Minibinder variants against RuvC

The target is the crossover junction endodeoxyribonuclease RuvC from Paenibacillaceae.

Target sequence: MVLAHAWDGRCRIISRATKSKALRYLGLDLSLSSPGFAVIEVADRKPRLITTAHVKTGSDDPQALRYELIEAYTLLFLREQLRAGPFEAIVRETWPPARDYRQNDKIHGAWSAVDRALSRYGYEVNANLTPSSVKRTVTGNGKAEKAEVAAAVRRLLGLTEDYRFATDDESDACAVVLAYLIANDLIDH

Starting binder: GNRERAIRLFNRYHRKTGLEVYALAARQLAEGATEESFREMMALIEKLSSRDKVQLARVIHEAQDIVPPEDDPEAAQIIRVAWLILDDKRRQ

Every structure and outcome here is a computer prediction, and no binding has been measured.

1. We begin with two mutations in the binder: methionine in place of Arg39, which has no stable target contact, and tyrosine in place of Arg91, which rests on the target's Ala53 and His54. The design ranks far lower than the start, which remains our working design. No reliable binding position emerges, and we cannot separate the two effects.

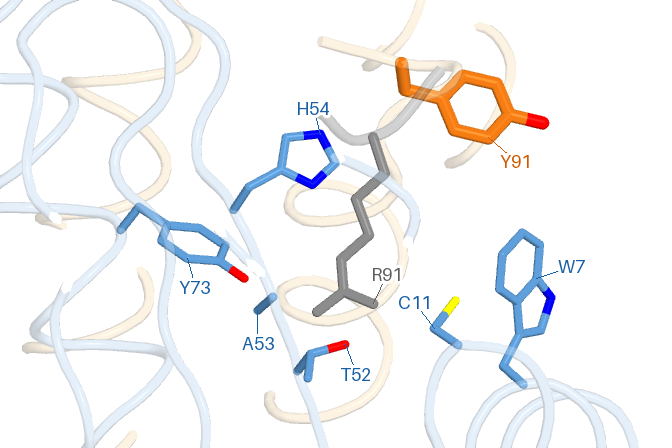
Tyrosine in place of Arg91, overlaid on the earlier pose near target Ala53 and His54, with the old side chain gray, the new one orange and target residues blue. Throughout, dashed lines are the polar contacts of just the one model drawn; the discussion ignores those that don't recur across predictions.

2. Next comes lysine in place of both Arg39 and Leu84, the latter lying against target Trp7 and Asp8. The ranking hardly moves, and neither mutation is kept. Lys39 finds no lasting partner, Lys84 only grazes target Glu80, and the binder shifts, giving up contacts with target Leu3, Ala4 and Trp7. That patch may contribute little.

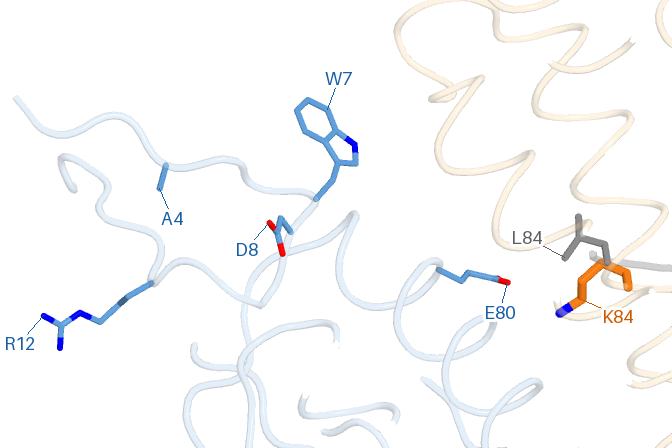
Lysine in place of Leu84, with target Trp7, Asp8 and Glu80.

3. Now take valine in place of Asp88, a helix 5 residue with no consistent target contact. This ranks far lower and is dropped. The binder cannot be placed with confidence, for reasons the old contacts do not reveal.

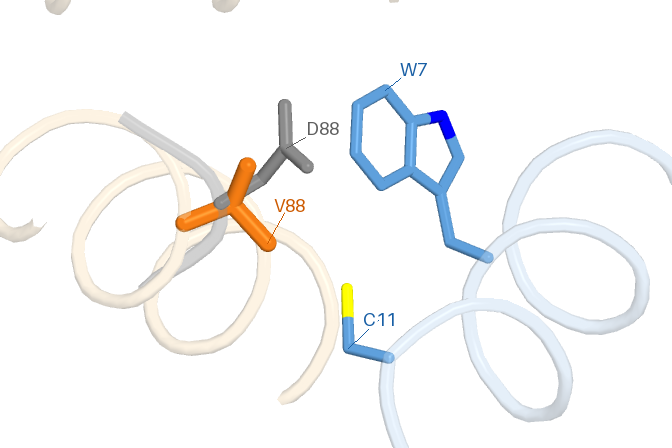
Valine in place of Asp88, overlaid on the earlier pose near target Trp7 and Cys11.

4. This design has arginine in place of Val54, which sits against target Glu68 and Leu69, and leucine in place of Gln77, which touches target Ala4. It ranks far lower, so both are discarded. The complex is uncertain; a long, charged side chain may fit poorly beside target Leu69, though either mutation could be responsible.

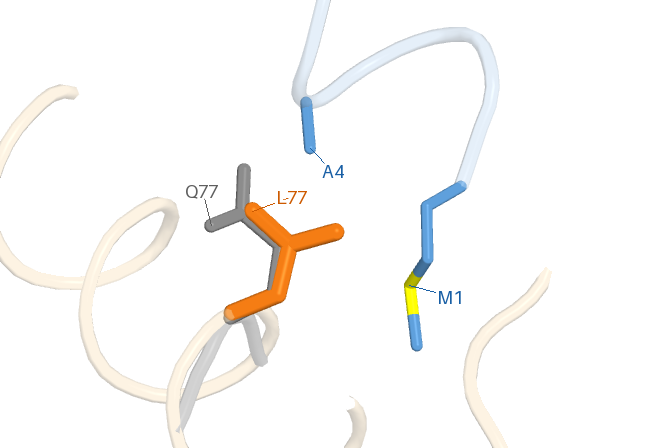
Leucine in place of Gln77, overlaid on the earlier pose near target Met1 and Ala4.

5. Consider methionine in place of both Asp87 and Arg90. The aspartate hydrogen-bonds to target Tyr73, while the arginine bonds to the backbone of target Lys56 and leans on Leu69. The pair ranks higher and becomes the working design. In a shifted pose, Met87 lies against target Tyr73, Leu76 and Phe77, and Met90 meets target Leu69 and Tyr73, making a backbone-to-backbone hydrogen bond with Lys56. Flexible, nonpolar side chains probably cover this greasy surface better than charged ones, although neither mutation can be credited alone.

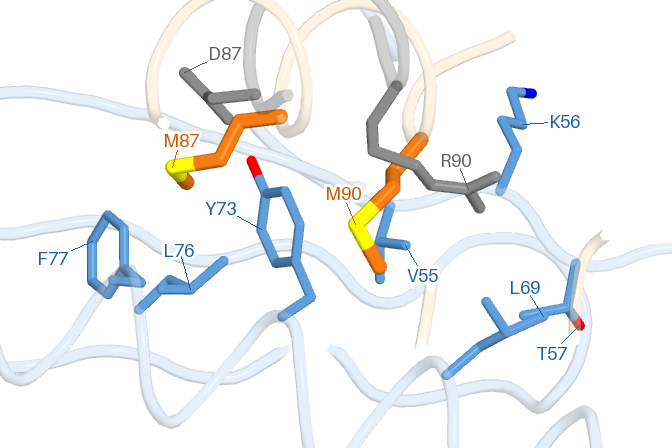
Methionines in place of Asp87 and Arg90, with target Lys56, Leu69, Tyr73, Leu76 and Phe77.

6. Then we have lysine in place of Met87, which touches target Tyr73, Leu76 and Phe77. The result ranks lower, and methionine stays. The binder adopts a different pose, with Lys87 against target Leu65, plausibly because burying a charge on the nonpolar patch is costly.

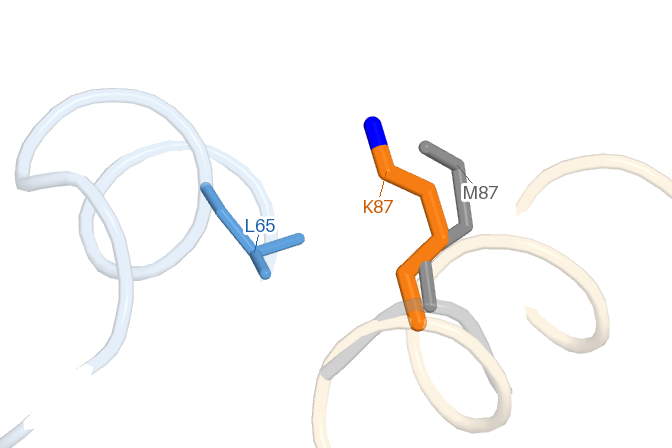
Lysine in place of Met87 near target Leu65, with the old binder overlaid on the new pose.

7. On helix 4, isoleucine goes in place of Arg51, whose partner is target Leu65. This ranks lower and is set aside. Ile51 still touches that leucine, and binder Arg80 gains a contact with target Arg83, so the contacts offer no clear explanation.

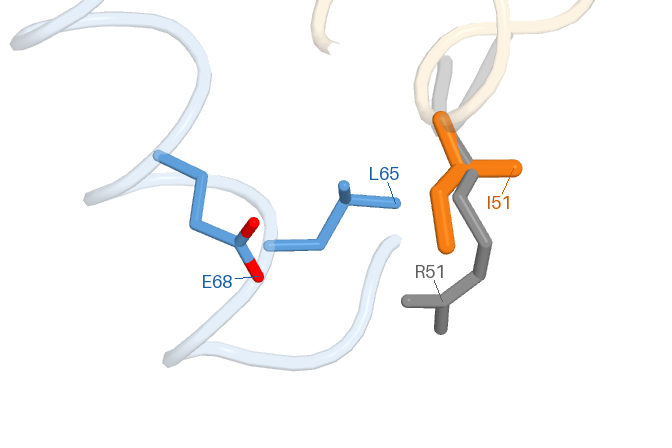
Isoleucine in place of Arg51, with target Leu65 and Glu68.

8. What about arginine in place of Leu86, which only brushes target Leu76? The design ranks far lower, and we keep leucine. No dependable pose is predicted. Perhaps a large, charged group is hard to accommodate so near the target's nonpolar face.

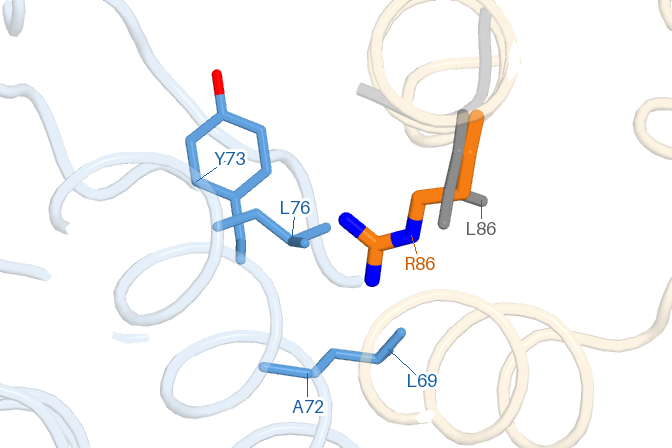
Arginine in place of Leu86, overlaid on the earlier pose near target Leu69, Tyr73 and Leu76.

9. Next is glutamate in place of Met90, which contacts target Leu69 and Tyr73 and the backbone of Lys56. It ranks lower and is not retained. Glu90 has no stable partner, and as the binder shifts, its Met87 loses target Leu76. A carboxylate probably prefers water to this surface.

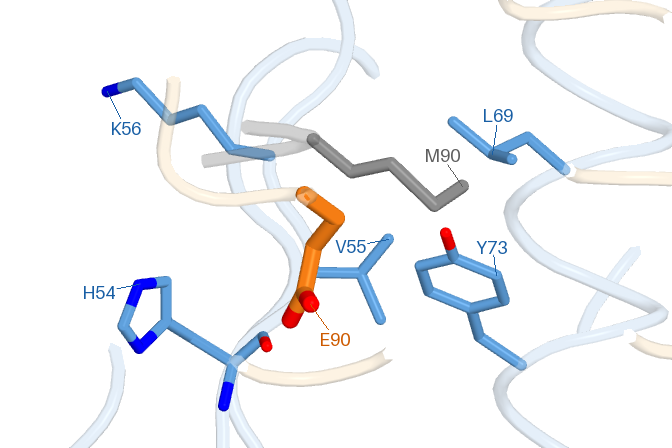
Glutamate in place of Met90, with target Lys56, Leu69 and Tyr73.

10. Isoleucine in place of Val54 adds one carbon where the binder meets target Glu68 and Leu69. The design ranks lower, so valine remains. Ile54 keeps both partners and reaches target Leu65, while binder Ser50 loses target Leu69. That trade may be unfavorable, but the cause is unclear.

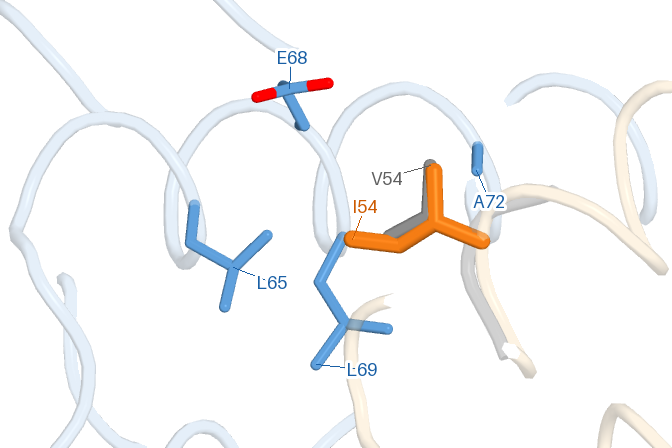
Isoleucine in place of Val54, with target Leu65, Glu68 and Leu69.

11. Near the binder's end, serine goes in place of Arg91, which rests on His54 in a target strand. This ranks far higher and is our new working design. Ser91 still touches the histidine, and adds hydrogen bonds involving both its own backbone and the histidine's. A small polar residue probably lets the chain settle closely against the strand.

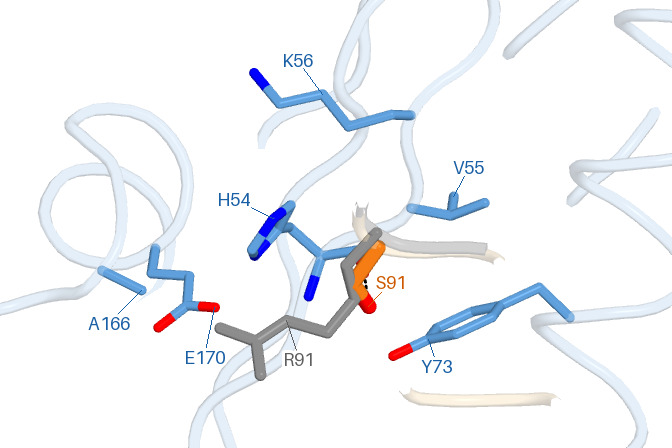
Serine in place of Arg91, with target His54, Val55 and Lys56.

12. Now comes glutamate in place of Val54, the neighbor of target Glu68 and Leu69. Ranking far lower, it is discarded. The prediction settles on no trustworthy pose; repulsion from target Glu68 and a charge beside Leu69 are plausible causes.

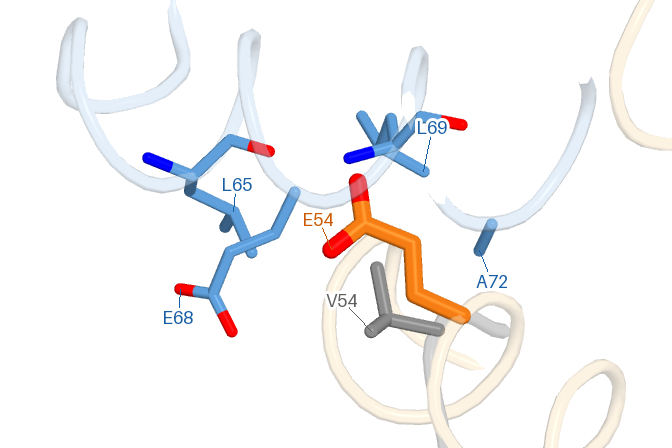
Glutamate in place of Val54, overlaid on the earlier pose near target Glu68 and Leu69.

13. Arginine in place of Leu86 returns, this time with Ser91 present and the leucine still just grazing target Leu76. Again the design ranks far lower and is dropped. Its placement is unreliable, suggesting that leucine matters beyond its slight contact, possibly for the binder's own fold.

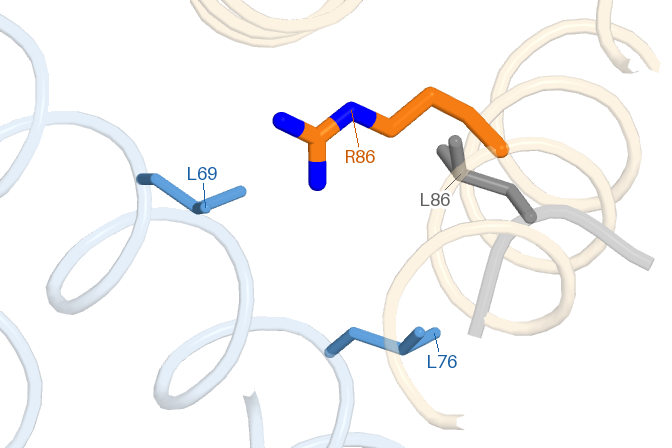
Arginine in place of Leu86, with target Leu69 and Leu76.

14. Take methionine in place of Arg51, which by now both touches target Leu65 and forms a salt bridge with Glu68. The design ranks far lower, so arginine stays. There is no convincing complex to inspect. Like isoleucine, methionine removes a positive charge near target Glu68, which may explain why both fall behind.

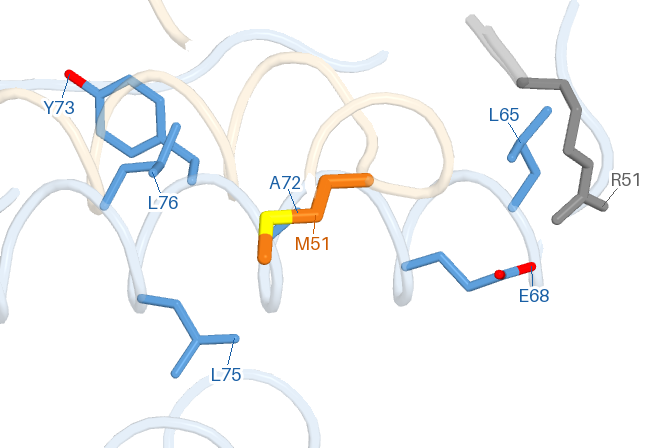
Methionine in place of Arg51, overlaid on the earlier pose near target Leu65 and Glu68.

15. Here histidine goes in place of Ser91, the hydrogen-bonding partner of target His54. This ranks far lower, and serine is kept. His91 still touches that residue and binder Asp88 picks up target Arg10, but the hydrogen bonds to His54 are gone. Those bonds, more than simple contact, seem to matter.

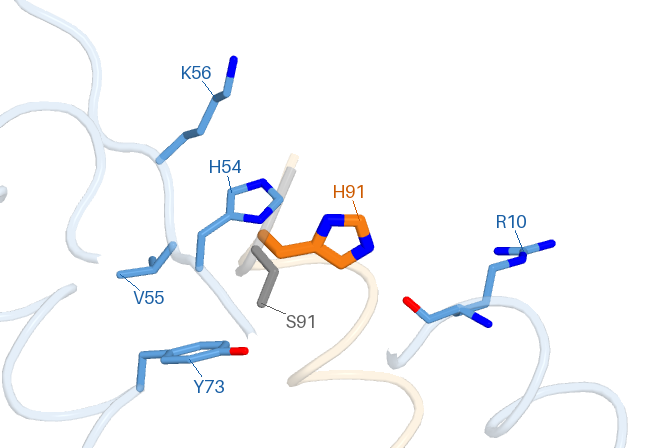
Histidine in place of Ser91 near target Arg10 and His54, with the old binder overlaid on the new pose.

16. Now consider alanine in place of Trp83, which lies on target Leu76 and Glu80 and hydrogen-bonds to the backbone of Leu76. It ranks higher and becomes the working design. Ala83 scarcely reaches that leucine, but binder His61 gains a hydrogen bond to target Arg79 and packing against Tyr121. Removing the bulky ring may let helix 4 seat better.

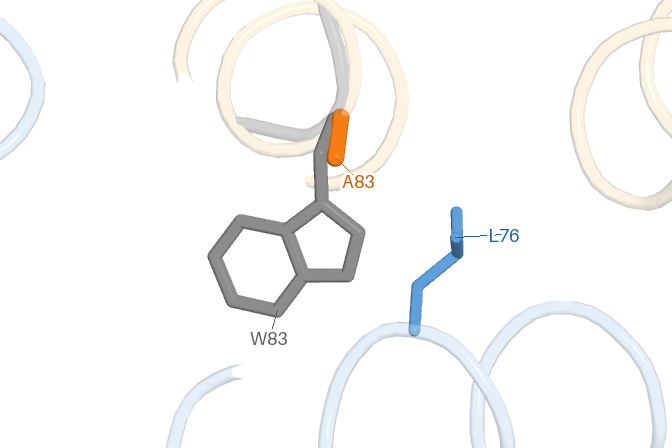
Alanine in place of Trp83 near target Leu76, with the old binder overlaid on the new pose.

17. This design pairs tryptophan in place of Leu84, now touching target Glu80, with tyrosine in place of Met87, which covers target Tyr73, Leu76 and Phe77. It ranks lower, and neither is carried forward. Trp84 spreads over target Ala4, Trp7, Asp8 and Glu80, hydrogen-bonding to the last, while Tyr87 loses target Phe77. That loss may outweigh the gains, though the mutations are not tested apart.

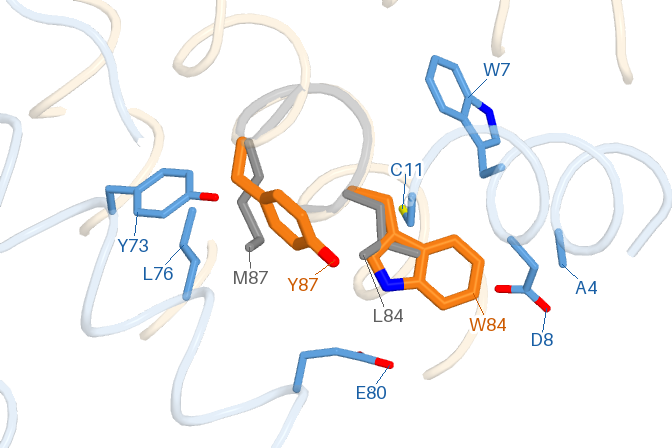
Tryptophan in place of Leu84 and tyrosine in place of Met87, with target Trp7, Tyr73, Leu76 and Glu80.

18. We turn to tyrosine in place of Val54, still against target Glu68 and Leu69. It ranks about level with the working design, which keeps valine. Tyr54 adds target Leu65 and Ala72, but binder Ser50 loses its packing on target Leu65 and Leu69, and binder Arg58 loses its salt bridge to target Glu68. The gains and losses may cancel.

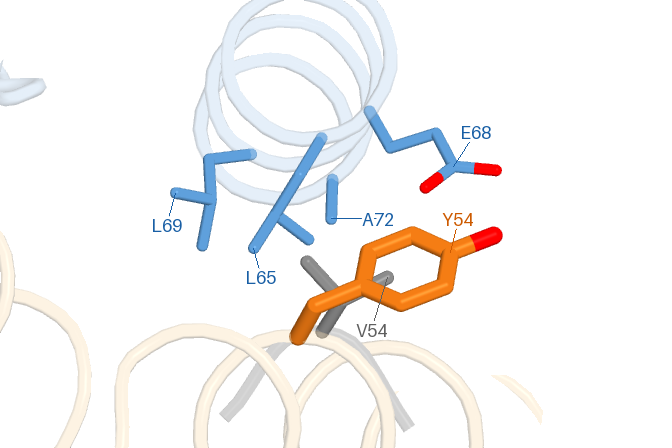
Tyrosine in place of Val54, with target Leu65, Glu68, Leu69 and Ala72.

The best overall is design 16, carrying Ala83, Met87, Met90 and Ser91. It ranks far higher than the start, and its interface is predicted with confidence.

Final binder: GNRERAIRLFNRYHRKTGLEVYALAARQLAEGATEESFREMMALIEKLSSRDKVQLARVIHEAQDIVPPEDDPEAAQIIRVAALILMDKMSQ

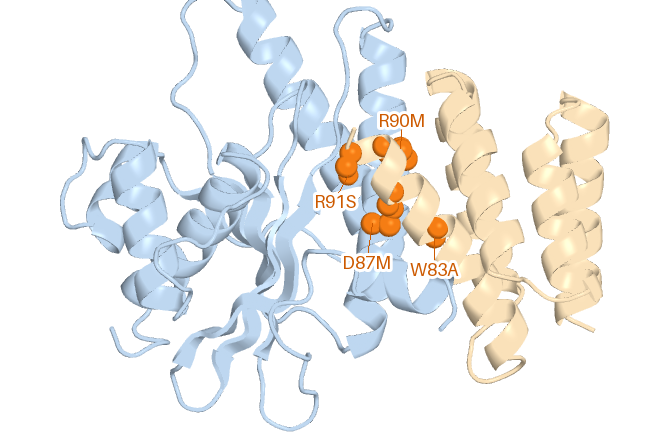
The whole final complex, with the target pale blue, the binder pale orange and side chains that differ from the start as orange spheres.

So what does this target want? On the binder's helix 5, the predictions favor flexible nonpolar side chains at 87 and 90, covering target Leu69, Tyr73, Leu76 and Phe77. They also favor serine at 91 to hydrogen-bond with target His54, a small residue at 83, and keeping Leu86 and Asp88. On helix 4, they favor Val54 against target Leu69 and Arg51 near target Glu68. Around these, binder Arg58 and Asp65 form salt bridges with target Glu68 and Arg79 respectively, and binder His61 bonds to target Arg79 and Tyr121.

The predictions discourage charge at binder positions 54, 86, 87 and 90, nonpolar replacements at 51, and bulk at 91. Extra contacts alone are a poor guide, since several larger side chains touch more of the target without ranking higher.